# Side-chain changes in a minibinder for a Planctomycetia protein

The target was the carboxypeptidase regulatory-like domain-containing protein from Planctomycetia.

Target sequence: MLRVPLVLCLLAAGCSGGPKLAEVEGVVKLNGKPLSGIQVEFWPEGSGPRSIGVTDEQGRFTLSSDDGKKKGAVVGKHKVVLKDVGVMGDKFLGRAGENVDMTKGQKPRIGGQYADPTKTPLTRDVTTGKCNIELDLKDP

Starting binder sequence: GKRRKRFLRFLLRQLQYFREVAERNPGNYRLMRREFRKMRREAAKKLNPEEARDFYLFFQWFERNGGNRSYFEYLIRRLERALSQ

This is the structural model for those sequences.
Amino acid sequence: MLRVPLVLCLLAAGCSGGPKLAEVEGVVKLNGKPLSGIQVEFWPEGSGPRSIGVTDEQGRFTLSSDDGKKKGAVVGKHKVVLKDVGVMGDKFLGRAGENVDMTKGQKPRIGGQYADPTKTPLTRDVTTGKCNIELDLKDP
Amino acid sequence: GKRRKRFLRFLLRQLQYFREVAERNPGNYRLMRREFRKMRREAAKKLNPEEARDFYLFFQWFERNGGNRSYFEYLIRRLERALSQ
């Protein structure tokens, strides 16, 4: 009969108490006006999964963890990444034209620095309880 | 026109399917990528060259931006609005 190694038992004993999440809702604005179709990513500076949401027609978003397990975001400090996914939707769905070069000529409504987790200037703290986060961007 | 709306309805059905897959398999991006390839192969049999190009570019961009549940819901809502007008 194989004894369970003490090292494995000790390692297993250290895995309890996964990260705490808190519900997050918020709004993205550009120069005070709500901005729809923005993918909002909360990248924890500590451990845990990032959380993602997309703003609606009123610029509002809610977050869910990227591993799909829970609503909200890990409690703690986050870098905030923003990606303009609405530009593709408006062009593709035929608002003006149908033959769009998806790889060229597309310019996000917000600055490119927001789309890179190593360059984004945005940080926010997620605290226990329900968070309401406002992200009001200014012209680049 | 009428053919464009039929194409958009086709897209809507595919996005609804992907939303269901994502809900049943949270975080399984390998599965989502495999389902995208399968759908691309089937779509190529039904679409004219212009539609096939638009479909390919849309889903190429979609793959690069991730296939998360919130993004599926955003696209579905946008398509439903476009089709109701």
């Amino acid at each position: 009969m194989l004894r369970v190694p003490l090292v494995l038992c000790l390692l297993a004993a250290g895995c309890s108490g996964g990260p705490k999440l808190a519900e997050v809702e918020g709004v993205v604005k550009l120069n005070g006006k709500p901005l729809s179709g923005i993918q909002v990513e909360f990248w924890p500076e500590g451990s845990g999964p990032r959380s993602i949401g997309v703003t609606d027609e009123q610029g509002r978003f809610t977050l869910s963890s990227d591993d799909g397990k829970k609503k909200g975001a890990v409690v703690g400090k986050h870098k905030v990444v923003l990606k303009d996914v609405g530009v593709m939707g408006d062009k593709f769905l035929g608002r003006a034209g149908e033959n769009v070069d998806m790889t060229k000529g597309q310019k996000p409504r917000i600055g490119g620095q927001y789309a890179d987790p190593t360059k984004t200037p945005l940080t926010r703290d997620v605290t226990t309880g329900k968070c309401n986060i406002e992200l009001d961007l200014k012209d680049p | 026109g009428k053919r464009r709306k039929r194409f958009l309805r086709f897209l809507l059905r595919q996005l609804q399917y992907f939303r269901e897959v994502a809900e049943r398999n949270p975080g399984n991006y390998r599965l989502m990528r495999r389902e995208f390839r399968k759908m691309r192969r089937e779509a190529a049999k039904k679409l004219n060259p212009e539609e096939a190009r638009d479909f390919y570019l849309f889903f190429q961009w979609f793959e690069r931006n991730g296939g998360n549940r919130s993004y599926f819901e955003y696209l579905i809502r946008r398509l439903e609005r476009a089709l109701s007008q």

All structures and binding outcomes described here were predicted by computation, not observed in experiments.

## 1. Y74R and R81E

The first variant combined Y74R and R81E, both in binder helix 4, and ranked far worse than the starting design. Y74 had rested against target G37, V54 and G86, while R81 had formed a salt bridge with target E57. Glycines leave backbone exposed for a flat ring to cover, a job less suited to arginine, and a glutamate at 81 could repel target E57. The variant had no reliable modelled pose, and either change could have been responsible.

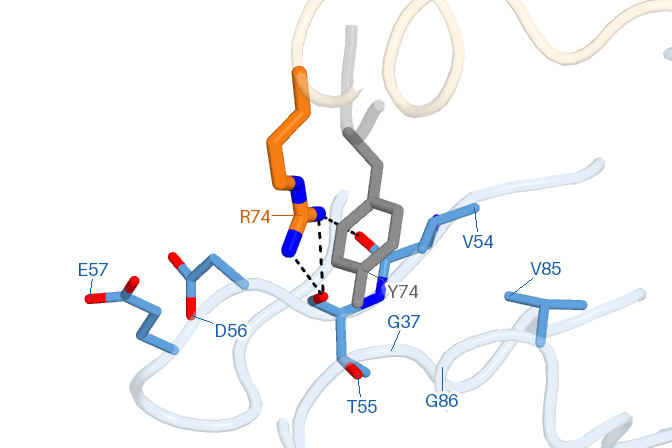
Y74R near target G37, V54 and G86, with the old side chain in gray, the new one in orange and target residues in blue. Throughout, dashed lines are the polar contacts of just the one model drawn; the description keeps to bonds found in a majority of the models.

## 2. R4I

R4I, in helix 1, was predicted to diminish binding relative to the starting design. R4 had made a hydrogen bond to the backbone of target F92. An isoleucine side chain is shorter and cannot donate such a bond, which offered a plausible explanation, although the variant's position on the target was uncertain.

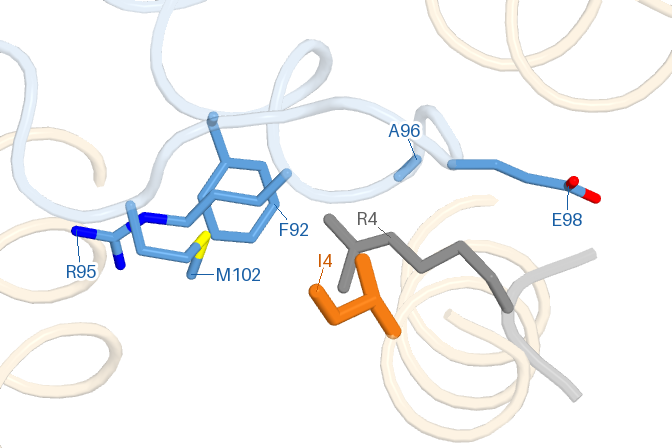
R4I beside target F92, R95, A96 and E98.

## 3. R4H and D54V

Pairing R4H with D54V gave a poorer predicted binder than the start. Both original residues had met target F92, R4 through its hydrogen bond and D54 by packing from helix 3. Histidine can form hydrogen bonds but lacks arginine's reach, so it may have fallen short of the target backbone. No dependable pose emerged, and the two effects could not be separated.

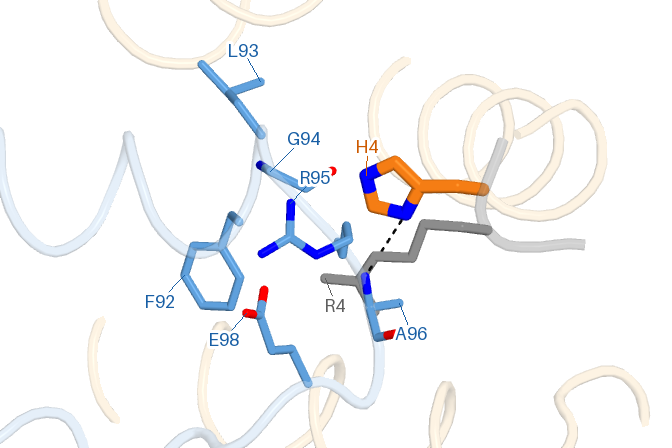
R4H with target F92, L93, G94 and E98.

## 4. R78V and R81Q

With R78V and R81Q in helix 4, the design was predicted to bind more weakly than the start. R78 had formed a salt bridge with target D90 and leaned on target L93, while R81 had paired with target E57. The new contacts could not be established, but both replacements were neutral, so lost attraction to these acidic residues was a likely cost.

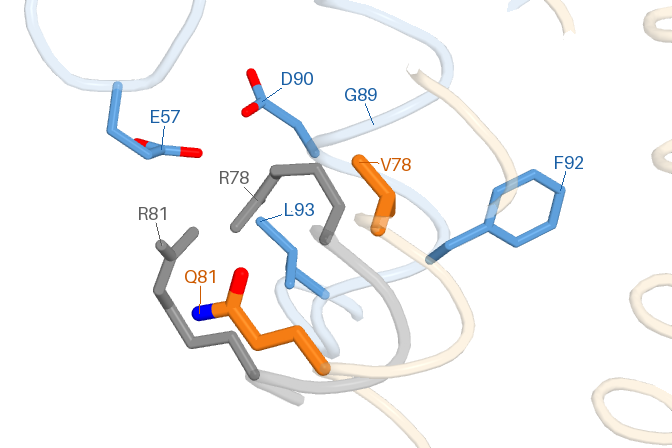
R78V and R81Q near target E57, D90 and L93.

## 5. R4H and W61L

The variant carrying R4H and W61L ranked worse than the starting design. W61, in helix 3, had laid its broad indole ring against target V85 and M88, and leucine would probably cover less of that nonpolar surface. The variant could not be placed with confidence, however, and R4H had already appeared in a poorer design, so the loss could not be assigned to W61L alone.

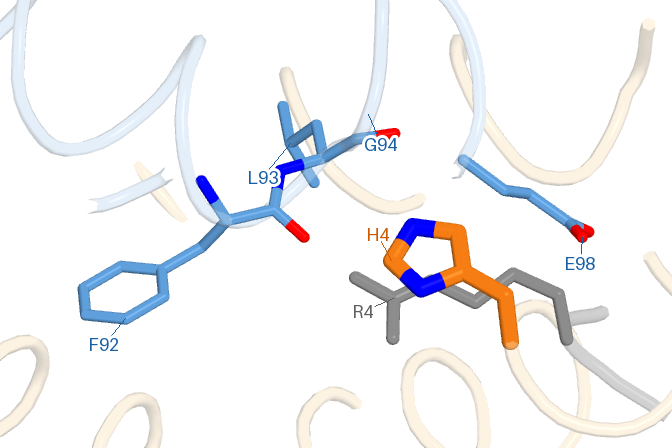
R4H alongside target F92, L93, G94 and E98.

## 6. E50Y and F58A

Together, E50Y and F58A in helix 3 were predicted to diminish binding compared with the start. E50 had only grazed target N99, whereas F58 had packed against target F92. Cutting phenylalanine back to a methyl group removed an aromatic partner for that ring. This seemed the likelier cause, though neither change was tested alone and the variant's pose was unresolved.

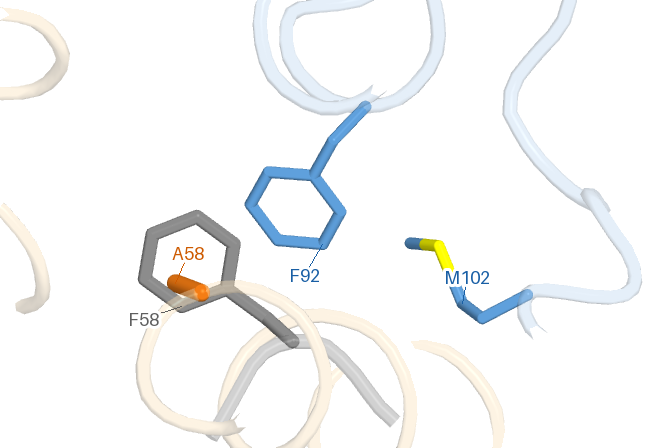
F58A near target F92 and M102, with the variant laid onto the earlier design's pose.

## 7. Y74R

On its own, Y74R ranked far worse than the starting design. The change was therefore enough to cause a large loss without R81E. No trustworthy pose was available, but the old contacts with target G37, V54 and G86 suggested that this uncharged patch favored a rigid ring over a flexible cation, which is costly to remove from water.

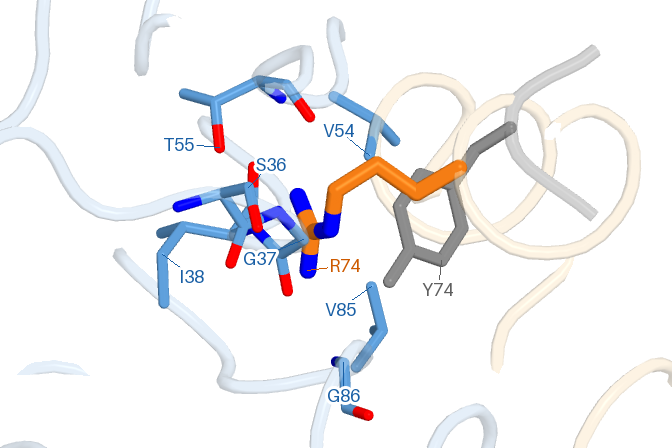
Y74R, superimposed on the earlier design's pose, with target G37, V54, V85 and G86.

## 8. D54N and L57I

D54N and L57I, both in helix 3, left predicted binding about the same. N54 kept the contact with target F92, reached target M102 and hydrogen-bonded to the backbone of target V100. I57 sat against target M102 as leucine had, and binder R4 gained a bond to the backbone of target L93. The added contacts brought no clear benefit, perhaps because new hydrogen bonds often just replace bonds to water. The starting design remained the current lead.

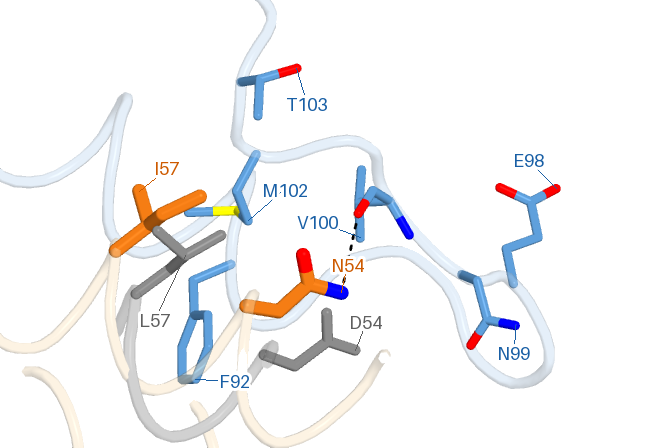
D54N and L57I with target F92, V100 and M102.

## 9. L57W and Y71K

A variant with L57W and Y71K was a poorer predicted binder than the current lead. L57 had touched target M102, and Y71, in helix 4, had touched target V85. Tryptophan may have been too bulky for the first site, or lysine's charge unwelcome beside the valine at the second. Without a reliable pose, both explanations stayed open.

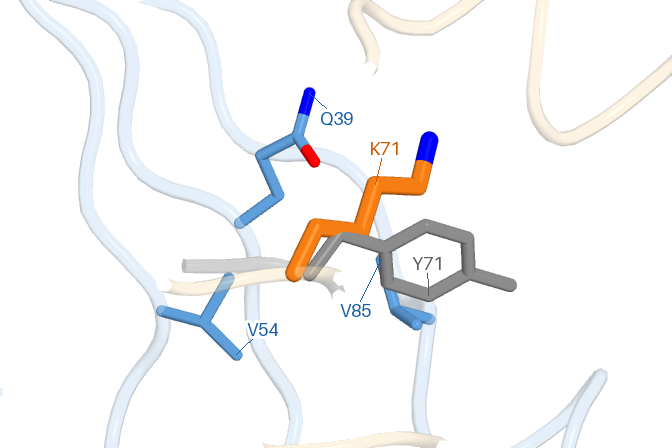
Y71K near target Q39, V54 and V85.

## 10. L57M and Y71L

L57M with Y71L was predicted to boost binding, and both changes were carried into the new current lead. M57 retained target M102 and also reached target T103. L71 kept the contact with target V85, which binder Y74 now touched as well.

Unlike tryptophan and lysine, these replacements were both nonpolar and moderate in size. Flexible methionine may have followed the surface more closely, and leucine may have left Y74 room to settle, but their separate contributions were unknown.

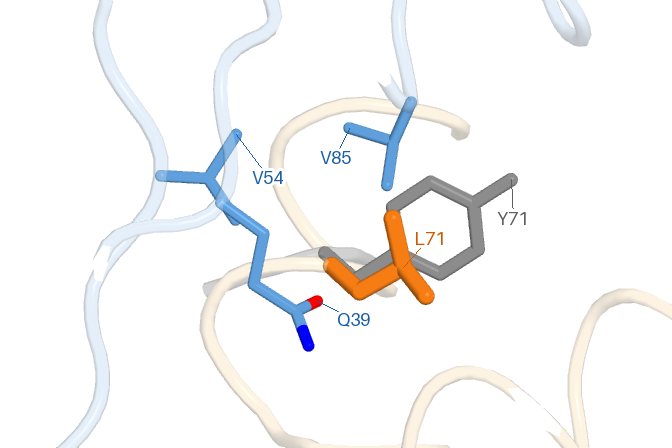
Y71L near target Q39, V54 and V85.

## 11. L11F

Adding L11F in helix 1 gave a design predicted to bind more tightly, which became the current lead. L11 had contacted target F92, whereas F11 lay against target L93. Farther away, binder N65 exchanged a backbone hydrogen bond to target Q39 for one from its side chain. Binder N68 came against target D66, and the backbones of binder R69 and target D66 formed a hydrogen bond. The larger ring may thus have helped both through local packing and by subtly adjusting how the binder sat.

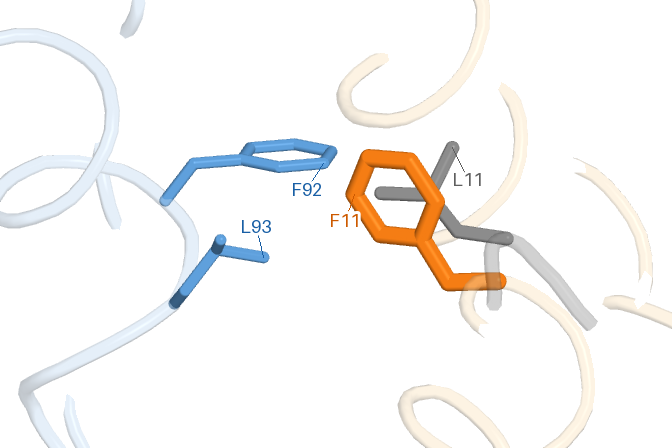
L11F beside target F92 and L93.

## 12. D54V and R81K

The combination of D54V and R81K ranked better and took over as the current lead. Where D54 had touched target F92, V54 packed against target F92, V100 and M102, and binder W61 also gained contact with target F92. K81 preserved the salt bridge to target E57.

Replacing a carboxylate with a nonpolar group in this hydrophobic cluster was the likelier source of the gain, though it was not isolated. D54V had also been part of the poorer third variant, where R4H or the different background may have masked any benefit.

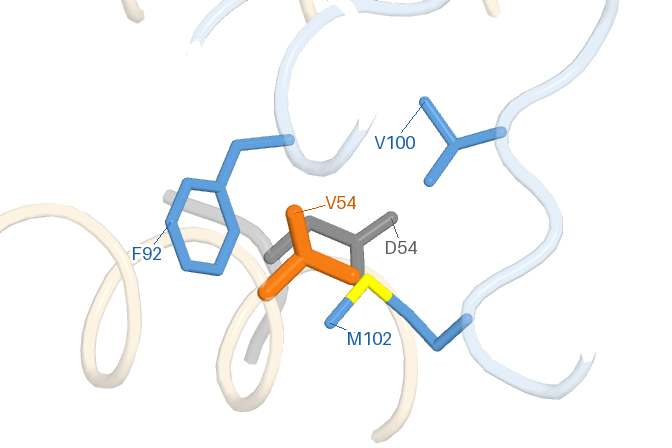
D54V among target F92, V100 and M102.

## 13. S70A and L79I

S70A and L79I, in helix 4, ranked about level with the current lead and were not kept. A70 lay against target G53 just as serine had, and I79 maintained leucine's contact with target L93. The serine hydroxyl appeared dispensable, and either branched nonpolar side chain seemed adequate at 79.

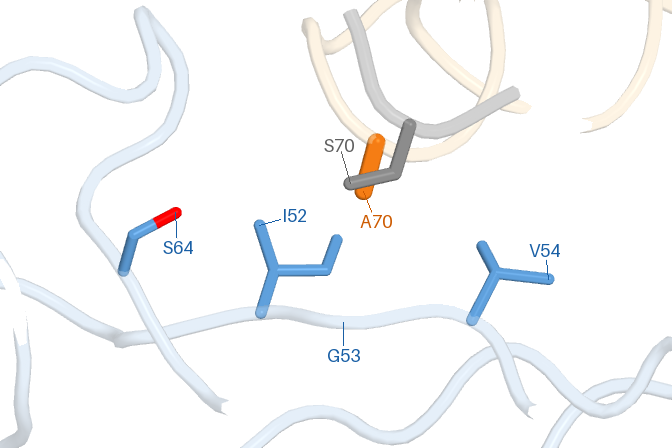
S70A with target I52, G53, V54 and S64.

## 14. F7V and N65Q

With F7V in helix 1 and N65Q in helix 3, the design was predicted to bind far more weakly than the current lead. F7 had brushed target F92, but V7 made no lasting contact. N65's hydrogen bond to target Q39 gave way to glancing contacts between Q65 and target Q39, R50 and K83.

The binder also shifted, bringing L71 onto target V54 while N68 and R69 lost contacts with target D66 and D67. Glutamine's extra methylene may have spoiled the hydrogen-bond geometry, although F7V could also have contributed.

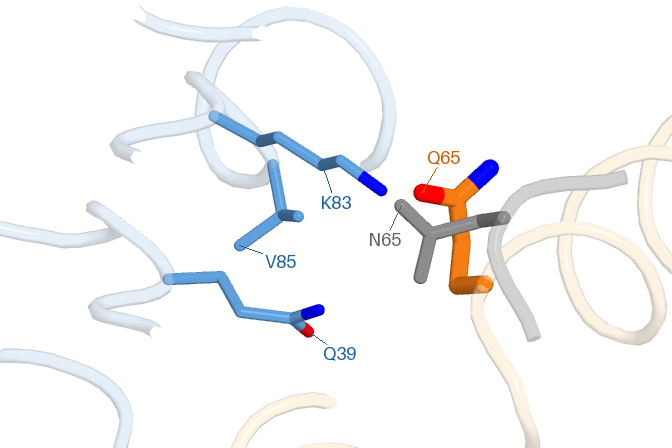
N65Q near target Q39, K83 and V85.

## 15. F7V

F7V alone made a poorer predicted binder than the current lead. V7 again had no stable partner, and the binder moved. Its F11 switched from target L93 to F92, its W61 lost target F92 and met target Q39, and its M57 reached target K91. Binder N68 lost its hydrogen bond to target Q39.

Despite its light contact, F7 may have supported the arrangement of nearby side chains. The larger loss in the preceding variant suggested that N65Q had done additional harm.

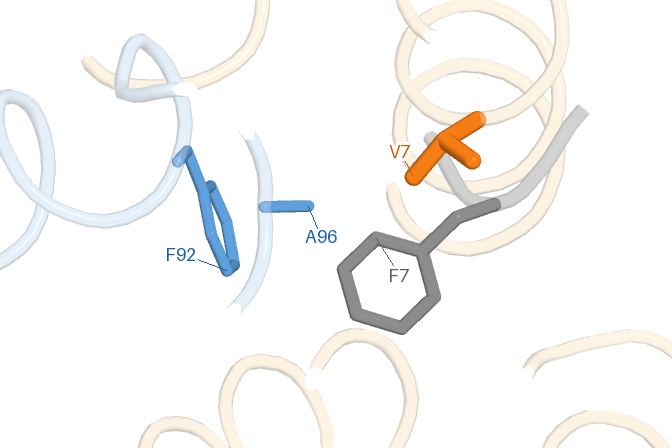
F7V beside target F92 and A96.

## 16. E23R

The helix 1 change E23R ranked worse than the current lead. Neither side chain had a persistent contact with the target, so direct interactions did not explain the result. Binder P26 gained contact with target K69, while binder N68 and R69 lost contacts with target D66 and D67. The charge reversal may have disturbed that region indirectly.

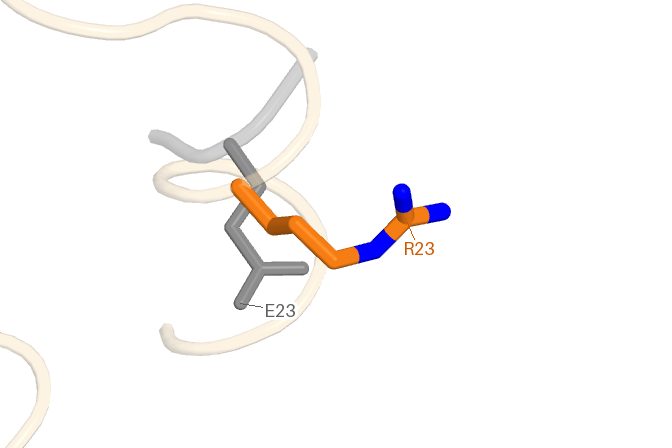
E23R, with no target residue close enough to be drawn.

## 17. R37E and L75M

R37E in helix 2 and L75M in helix 4 were together predicted to diminish binding greatly, leaving the current lead in place. R37 had lacked a regular target partner, but E37 touched target V4. L75 had skimmed target L93, whereas M75 packed against target G89 and L93.

The pose changed, with binder A22, G27 and Y29 meeting target L11, A12 and C9, respectively. Meanwhile, binder N68 and R69 lost their contacts with target D66, and binder R78 left target G89. The new contacts near the target's N-terminus apparently did not compensate, and it was unclear which change drove the move.

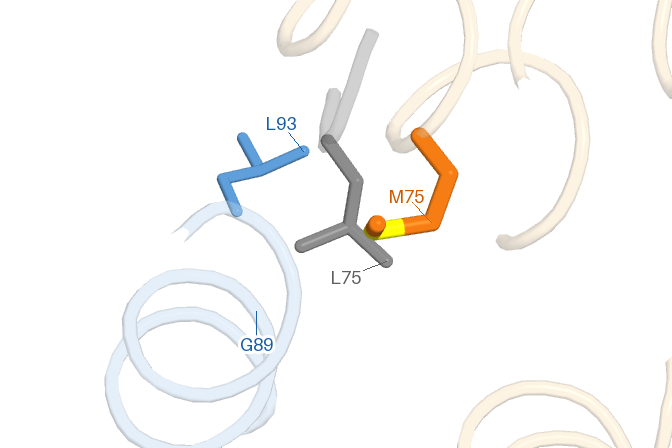
L75M next to target G89 and L93.

## The best design and what the predictions favored

The best design was variant 12, which carried L11F, D54V, L57M, Y71L and R81K. It ranked far better than the start, and its interface was predicted with confidence.

Final binder sequence: GKRRKRFLRFFLRQLQYFREVAERNPGNYRLMRREFRKMRREAAKKLNPEEARVFYMFFQWFERNGGNRSLFEYLIRRLEKALSQ

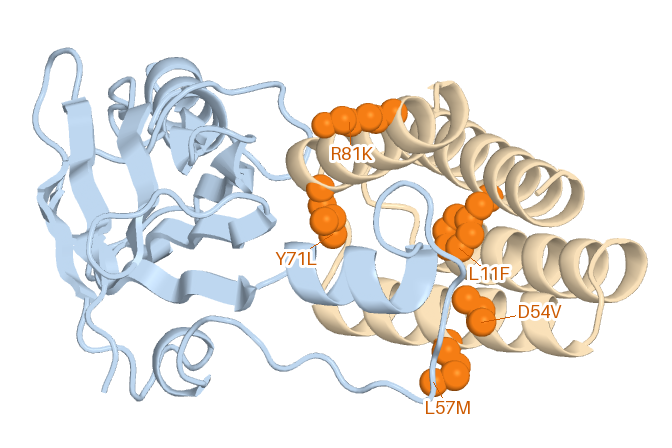
The whole final complex, with the target in pale blue, the binder in pale orange and side chains that differ from the start as orange spheres.

The predictions favored broad nonpolar coverage of the target from V85 to M102. Binder V54, M57, F58 and W61 gathered around target F92 and extended to target V85, M88, V100 and M102. Binder F11 and L79 covered target L93, and binder L71 met target V85. The clearest single-change evidence supported aromatic rings at binder positions 11 and 74, the latter lying over target G37, V54, V85 and G86, and also at the lightly contacting position 7.

Around this core, the favored polar residues matched their partners in reach and charge. Binder R4 bonded to the backbone of target L93, while positive side chains at 78 and 81 paired with target D90 and E57. Binder N65 and N68 bonded to target Q39, the backbone of binder R69 held that of target D66, and a small residue at 70 fitted against target G53.

The predictions argued against arginine at binder position 74 or 23, valine at 7 and isoleucine at 4. Paired changes gave less certain warnings against shrinking F58 or W61, lengthening N65, neutralizing 78 and 81, and combining L57W with Y71K or R37E with L75M. Overall, they favored fuller nonpolar packing that preserved the existing pose and its polar anchors.